The starting design is a 63-residue minibinder that lays two helices against Peptidase M15 from Prevotellaceae. The target sequence used here may represent just one domain of that protein.

Target sequence: MNKNNKKNRNMKRENTQHACPFRLTPHFTLEEMTHSETARLYDIDNTPTPEVIHNLQTLCTKVLEPLRKEFGPVRVTSGYRSAWLNHLVGGVKRSQHILGQAADIHIPDRRRGVGMLEFIFMTLDYDQLLLEHNAQGGEWIHVSYNESHNRCVMIPYYMGN

Starting binder sequence: MSDEEFKRKVKRILSKLLENYIENLKEIKELEKEVGKEEAEKQAEASYEFFKENEEFFKGLLE

Predicted structure:
Amino acid sequence: MNKNNKKNRNMKRENTQHACPFRLTPHFTLEEMTHSETARLYDIDNTPTPEVIHNLQTLCTKVLEPLRKEFGPVRVTSGYRSAWLNHLVGGVKRSQHILGQAADIHIPDRRRGVGMLEFIFMTLDYDQLLLEHNAQGGEWIHVSYNESHNRCVMIPYYMGN
Amino acid sequence: MSDEEFKRKVKRILSKLLENYIENLKEIKELEKEVGKEEAEKQAEASYEFFKENEEFFKGLLE
Repeated sequence: MNKNNKKNRNMKRENTQHACPFRLTPHFTLEEMTHSETARLYDIDNTPTPEVIHNLQTLCTKVLEPLRKEFGPVRVTSGYRSAWLNHLVGGVKRSQHILGQAADIHIPDRRRGVGMLEFIFMTLDYDQLLLEHNAQGGEWIHVSYNESHNRCVMIPYYMGN
Repeated sequence: MSDEEFKRKVKRILSKLLENYIENLKEIKELEKEVGKEEAEKQAEASYEFFKENEEFFKGLLE
């Protein structure tokens, strides 16, 4: 090890950068919940804290795994965002993505999106549930989970960024 | 998913939205004791506008 001393220090700091996928839950990895093309392109550090990792595990356990069980594989397009990354992508200052409490989920079309929305709305606990869209016609689901305070607020057609 | 299954899901959402709205009004009525009538009326109006916006969206999907 301490001929591997650099590696051990880096493992404490880089636990999220392990060569094998670090699994938050059986079907969701830390890498996919922290992945950002914007962060890659601009060399932005998007390393989560232990508290954020816990929140991501809770979100995956309470929302994403049940969703995957019902609909098959779920593609997360955005999970955790550092405050700086969130700012760059136009996220609001108090975005739950900064806390690891939210995920944006790809939907292939509105009908499948409404089916996923219905399932979450009717059967799961959640904080916010949004069907979002942008000016280019993209649509996705934004869902959040707050272990301390789930409001169960659904907004069915929200202008995102 | 079939048109019938899709519309059934939308109708389930609409029914639940109404249930949630009714429960929210009950909670606002209880809150009135703490925040006063004027604040409770503002929250009830906001709750109604929120419900109607959701209702309009999902009803539109049935057409």

All structures here are predictions, and every verdict on binding is computed from their interfaces rather than measured.

The binder's first helix follows a helix of the target. Binder D3 forms a salt bridge with target R111, while binder K9 and R12 both pair with target E118. Along the same face, binder F6 rests against target R111 and V114, and binder I13, K16 and L17 gather around target F121. The second helix mainly covers a strand and loop: binder F50, N54, F57 and F58 meet the target stretch from V153 to Y157.

Each trial makes one change to the baseline, the best design so far, which at first is the starting design.

## Trial 1: D3F

Replacing binder D3 with phenylalanine has a strongly negative predicted effect. The aspartate, near the start of the first helix, pairs with the positive charge of target R111, whereas the variant has no reliable placement on the target. A phenyl ring cannot form a salt bridge, so the loss of that pairing is a likely cause.

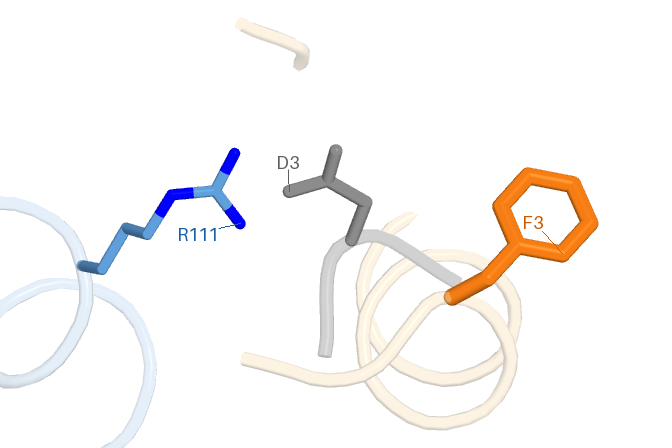
D3F near target R111, with the variant laid onto the earlier design's pose, the old side chain in gray, the new one in orange and the target residue in blue. Throughout, dashed lines are the polar contacts of just the one model drawn; the text follows the consensus of the predictions, so the two can differ.

## Trial 2: N20E

For N20E, farther along the binder's first helix, the predicted effect is also strongly negative. The asparagine only grazes target F121, yet with glutamate no dependable complex emerges. So small a contact hardly explains the result; the added negative charge may be unwelcome at this edge of the interface.

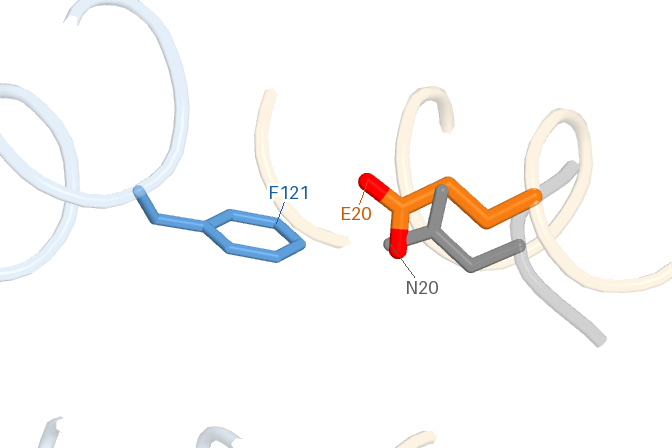
The binder change N20E, shown with target F121.

## Trial 3: L61P

The change L61P, near the end of the second helix, is strongly negative in its predicted effect. Binder L61 makes only glancing contact with target R110 and V114, and the proline variant cannot be placed with confidence. Proline restricts the backbone and lacks the amide hydrogen used in helical hydrogen bonds, so the trouble may lie in the binder's own structure.

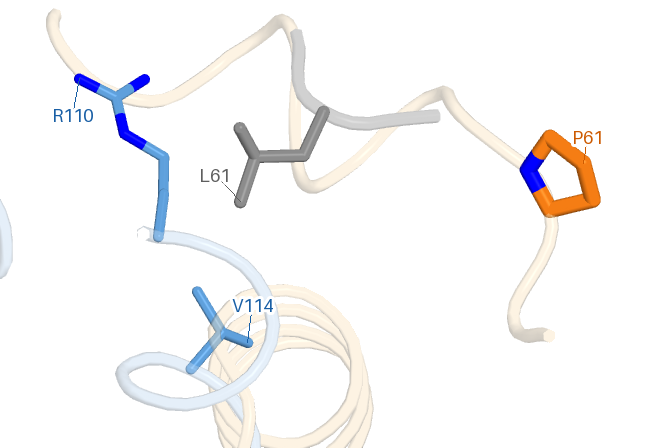
L61P near target R110 and V114, with the variant laid onto the earlier design's pose.

## Trial 4: L17A

Shortening binder L17 to alanine gives a negative predicted effect. Leucine reaches from the first helix to target F121 and M154, while alanine only brushes F121. Alanine suits a helix well, which points to the lost hydrophobic contact as the probable cost.

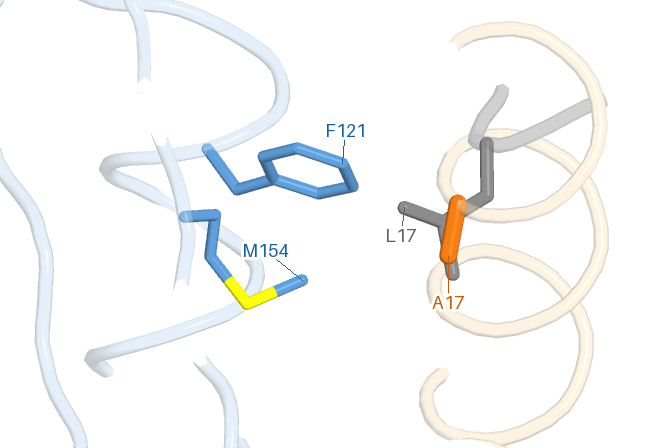
The binder change L17A beside target F121 and M154.

## Trial 5: L17E

With L17E at the same position, the predicted effect is strongly negative. Where leucine sits against target F121 and M154, glutamate leaves the binder without a convincing pose. Burying a carboxylate among nonpolar groups means stripping away its water with no opposite charge to compensate. That would explain why glutamate fares worse than alanine, which merely removes contact.

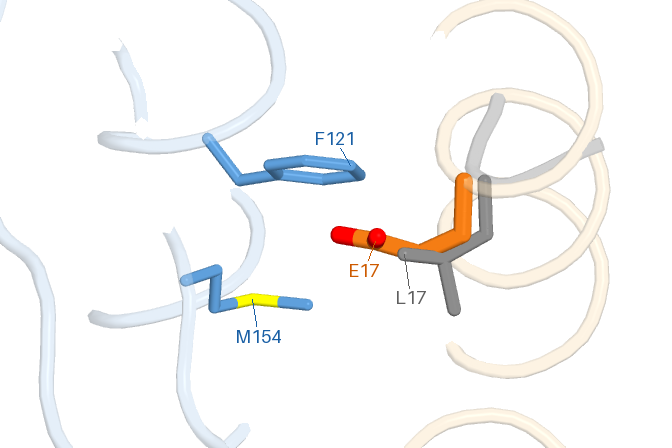
L17E near target F121 and M154, with the variant laid onto the earlier design's pose.

## Trial 6: F6W

A strongly negative predicted effect follows from F6W in the first helix. Binder F6 lies against target R111 and V114, but the position of the tryptophan variant on the target is uncertain. Both side chains are aromatic, so size and shape probably matter here: the larger indole may not fit where a phenyl ring does.

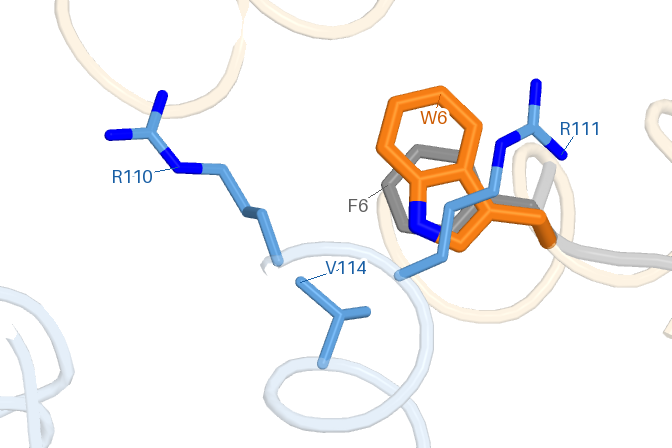
The binder change F6W among target R110, R111 and V114.

## Trial 7: D3R

Reversing the charge at binder position 3 with D3R has a strongly negative predicted effect. The salt bridge to target R111 is no longer possible, and no trustworthy pose is found. The two arginines may repel each other, although the uncharged phenylalanine also fares badly. The simplest reading of both trials is that this position needs its negative charge.

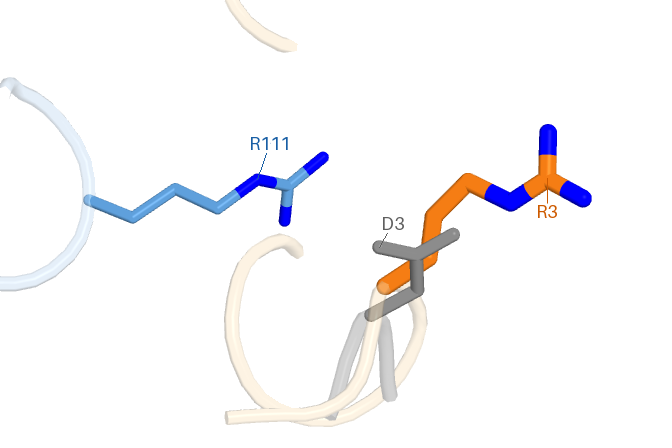
The binder change D3R, shown with target R111.

## Trial 8: N54T

The predicted effect of N54T, in the second helix, is positive. Threonine rests against target P156, as asparagine does. Elsewhere, binder M1 gains contact with target R111 and binder F57 with target R110, while binder F50 loses contact with target V153.

Threonine is compact and carries a methyl group, which may suit the nonpolar proline ring better than an amide does. The benefit could also come from the adjustments elsewhere. N54T is carried forward into the new baseline.

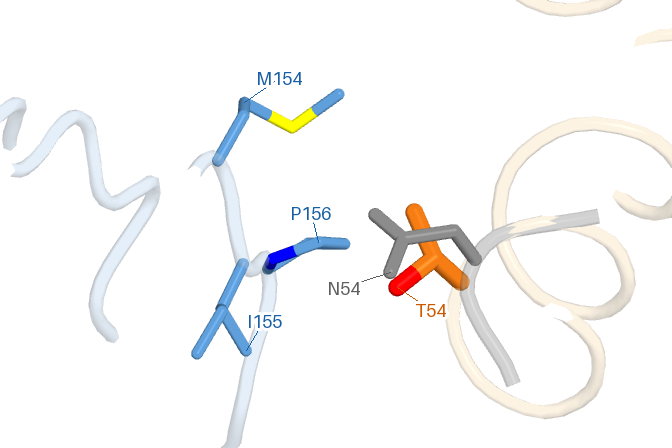
The binder change N54T beside target M154, I155 and P156.

## Trial 9: T54Y

Changing the new threonine to tyrosine, T54Y, has a roughly neutral predicted effect. In place of the contact with target P156, tyrosine lies against target L131 and hydrogen bonds to its backbone, and the binder shifts.

In the new pose, binder V10 meets target V114, binder I13 trades target E118 for L117, and binder K16 leaves target M122 and hydrogen bonds to the backbone of target C152. Binder L17 loses target F121. The gains and losses appear to cancel, and the baseline keeps T54.

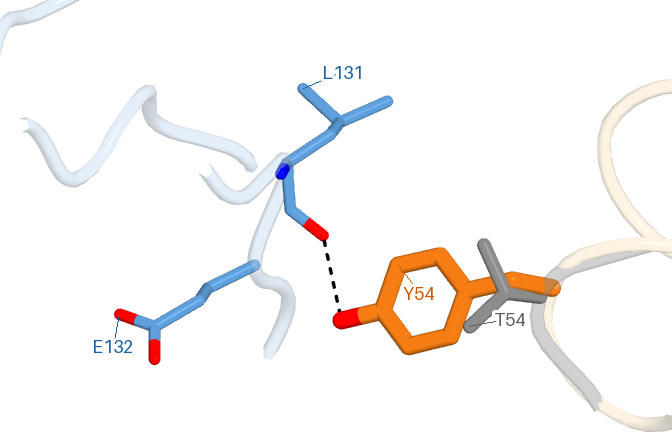
T54Y near target L131 and E132, with the old binder laid onto the new pose.

## Trial 10: L61Y

Tyrosine at binder position 61, L61Y, produces a strongly negative predicted effect. Leucine scarcely reaches target R110 and V114, whereas tyrosine presses against both and hydrogen bonds to R110. Elsewhere, however, binder K16 loses target M122, binder F57 loses target P156, and binder L17 exchanges target F121 for P156. The larger side chain may gain its local contacts at the expense of the fit across the rest of the interface.

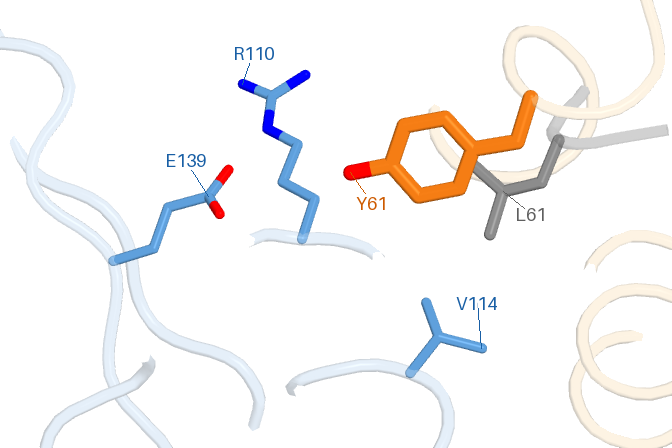
The binder change L61Y, shown with target R110, V114 and E139.

## Trial 11: K16E

For the charge reversal K16E in the first helix, the predicted effect is strongly negative. Binder K16 lies along target F121 and M122, and the glutamate variant has no credible docking position. Lysine offers a long hydrocarbon stem to such nonpolar neighbours while holding its charge at the tip. Glutamate is shorter and oppositely charged, and either difference could contribute.

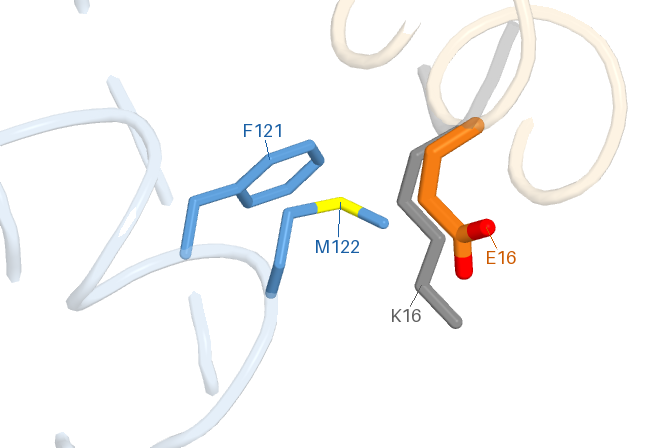
The binder change K16E beside target F121 and M122.

## Trial 12: F57L

Exchanging binder F57 for leucine is strongly negative in predicted effect. In the baseline, this ring on the second helix spans target R110, L131 and P156, while leucine keeps only a faint contact with R110. Hydrophobic character alone seems insufficient here, and the reach and flat face of the ring are probably what the site requires.

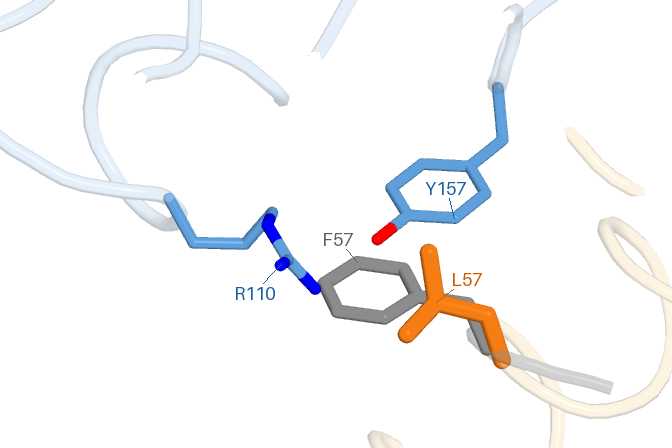
F57L near target R110 and Y157, with the old binder laid onto the new pose.

## Trial 13: K9N

The first-helix change K9N brings a strongly negative predicted effect. Binder K9 both lies against target E118 and forms a salt bridge with it. Asparagine stays in contact but has no charge to offer. This suggests that the charge pairing matters, even though binder R12 is also available to E118.

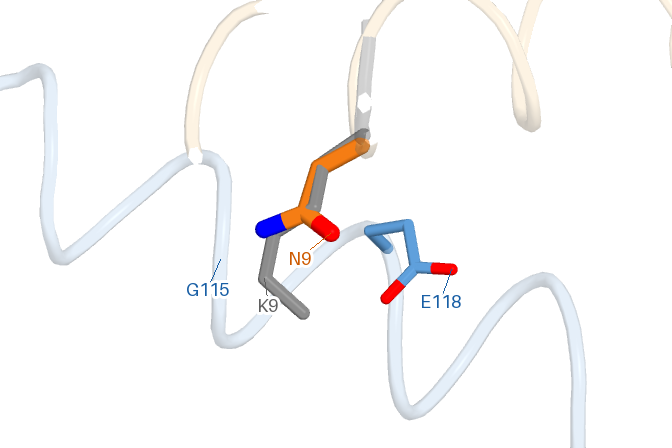
The binder change K9N, shown with target G115 and E118.

## Trial 14: S2G

At the binder's N-terminal loop, S2G is essentially neutral in its predicted effect. Serine and glycine alike only skim target R111, so the serine side chain probably contributes little to the interface. The baseline retains S2.

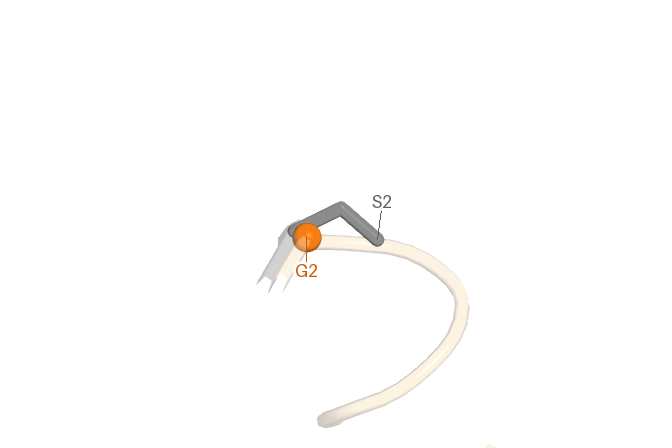
The binder change S2G, with no target residue close enough to be drawn.

## Trial 15: K16S

When binder K16 becomes serine, the predicted effect is negative. Serine still touches target F121 and M122, so the contact partners alone do not explain the decline. A short polar side chain may cover them less well, or the positive charge may matter. The milder penalty than for K16E fits the idea that removing this charge costs less than reversing it.

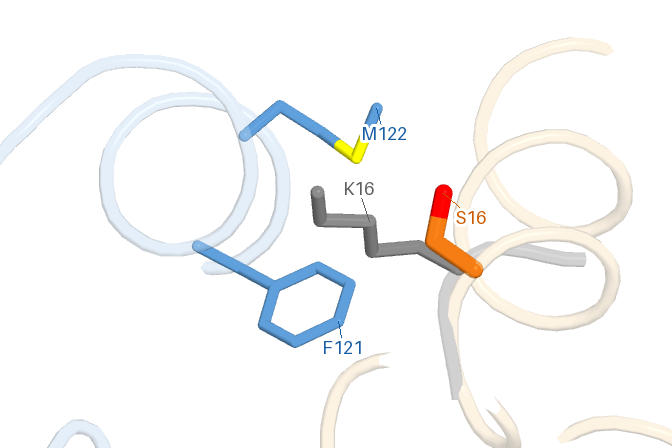
The binder change K16S beside target F121 and M122.

## Trial 16: N20K

Placing lysine at binder position 20, N20K, has a positive predicted effect. The marginal contact of asparagine with target F121 becomes a substantial one, while binder M1 loses target R111 and binder F57 loses target R110.

The longer lysine stem plausibly covers more of the aromatic ring. Since glutamate here is strongly unfavourable in the starting design, the sign of the charge may also count. N20K joins N54T in the baseline.

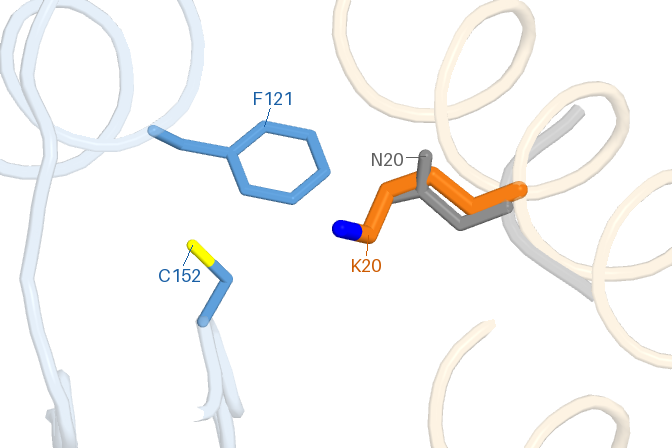
The binder change N20K, shown with target F121 and C152.

## Trial 17: K9A

The predicted effect of trimming binder K9 to alanine is negative. Like asparagine, alanine keeps contact with target E118 but gives up the salt bridge, which supports a role for the charge. The contacts do not show why alanine costs less than asparagine, although its greater preference for helices is a reasonable explanation.

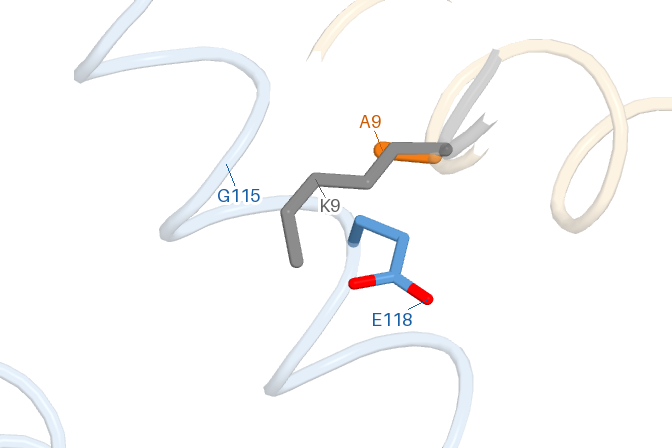
The binder change K9A beside target G115 and E118.

## Trial 18: F58Y

Adding a hydroxyl group through F58Y, in the second helix, has a strongly negative predicted effect. Binder F58 nestles against target M154 and P156, whereas tyrosine retains only P156. A hydrogen bond that the baseline makes from binder K16 to the backbone of target F121 also disappears. The hydroxyl may be too bulky or too polar for this largely nonpolar site, disturbing how both helices sit.

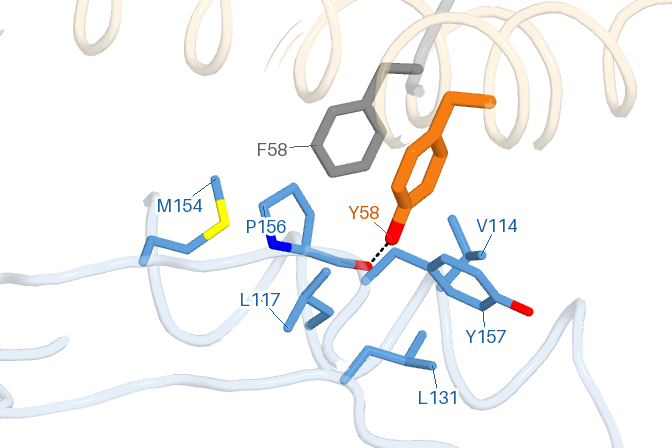
The binder change F58Y among target V114, L117, L131, M154, P156 and Y157.

## The resulting design and the target's preferences

The best design overall carries N54T and N20K. Their combined predicted effect relative to the starting design is strongly positive, and the interface is modelled with confidence.

Final binder sequence: MSDEEFKRKVKRILSKLLEKYIENLKEIKELEKEVGKEEAEKQAEASYEFFKETEEFFKGLLE

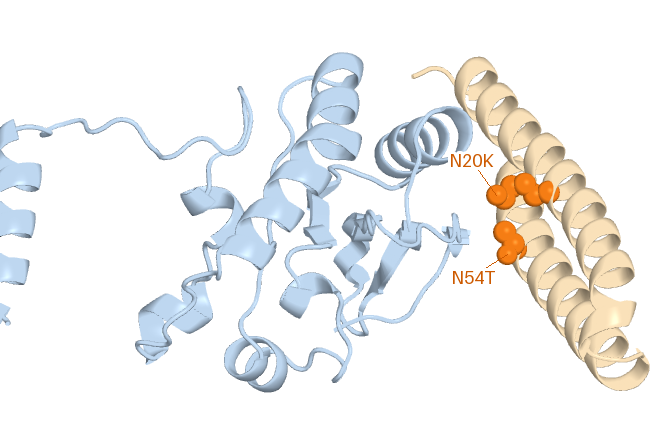
The whole final complex, with the target in pale blue, the binder in pale orange and the side chains that differ from the start as orange spheres.

Along the target helix, the predictions favour complementary charges: an acidic side chain at binder position 3 for target R111, and a basic one at position 9 for target E118. Binder position 6 does better with phenylalanine than with tryptophan. Around target F121, they favour side chains with substantial hydrocarbon length, namely leucine at binder position 17 and lysines at 16 and 20. Binder R12, I13 and F50 also belong to the interface, but no trial tests them.

Against the target's strand and loop, the predictions favour phenylalanines at binder positions 57 and 58, with threonine at 54 beside target P156. Tyrosine at 54 does about as well in a shifted pose.

The changes to avoid, by the same predictions, are those that break the salt bridges at binder positions 3 and 9, put glutamate at 16, 17 or 20, shrink the side chains at 16, 17 or 57, enlarge the rings at 6 or 58, or place proline or tyrosine at 61. Extra contact at one position is no guarantee of better predicted binding, and it has to be weighed against what the rest of the interface gives up.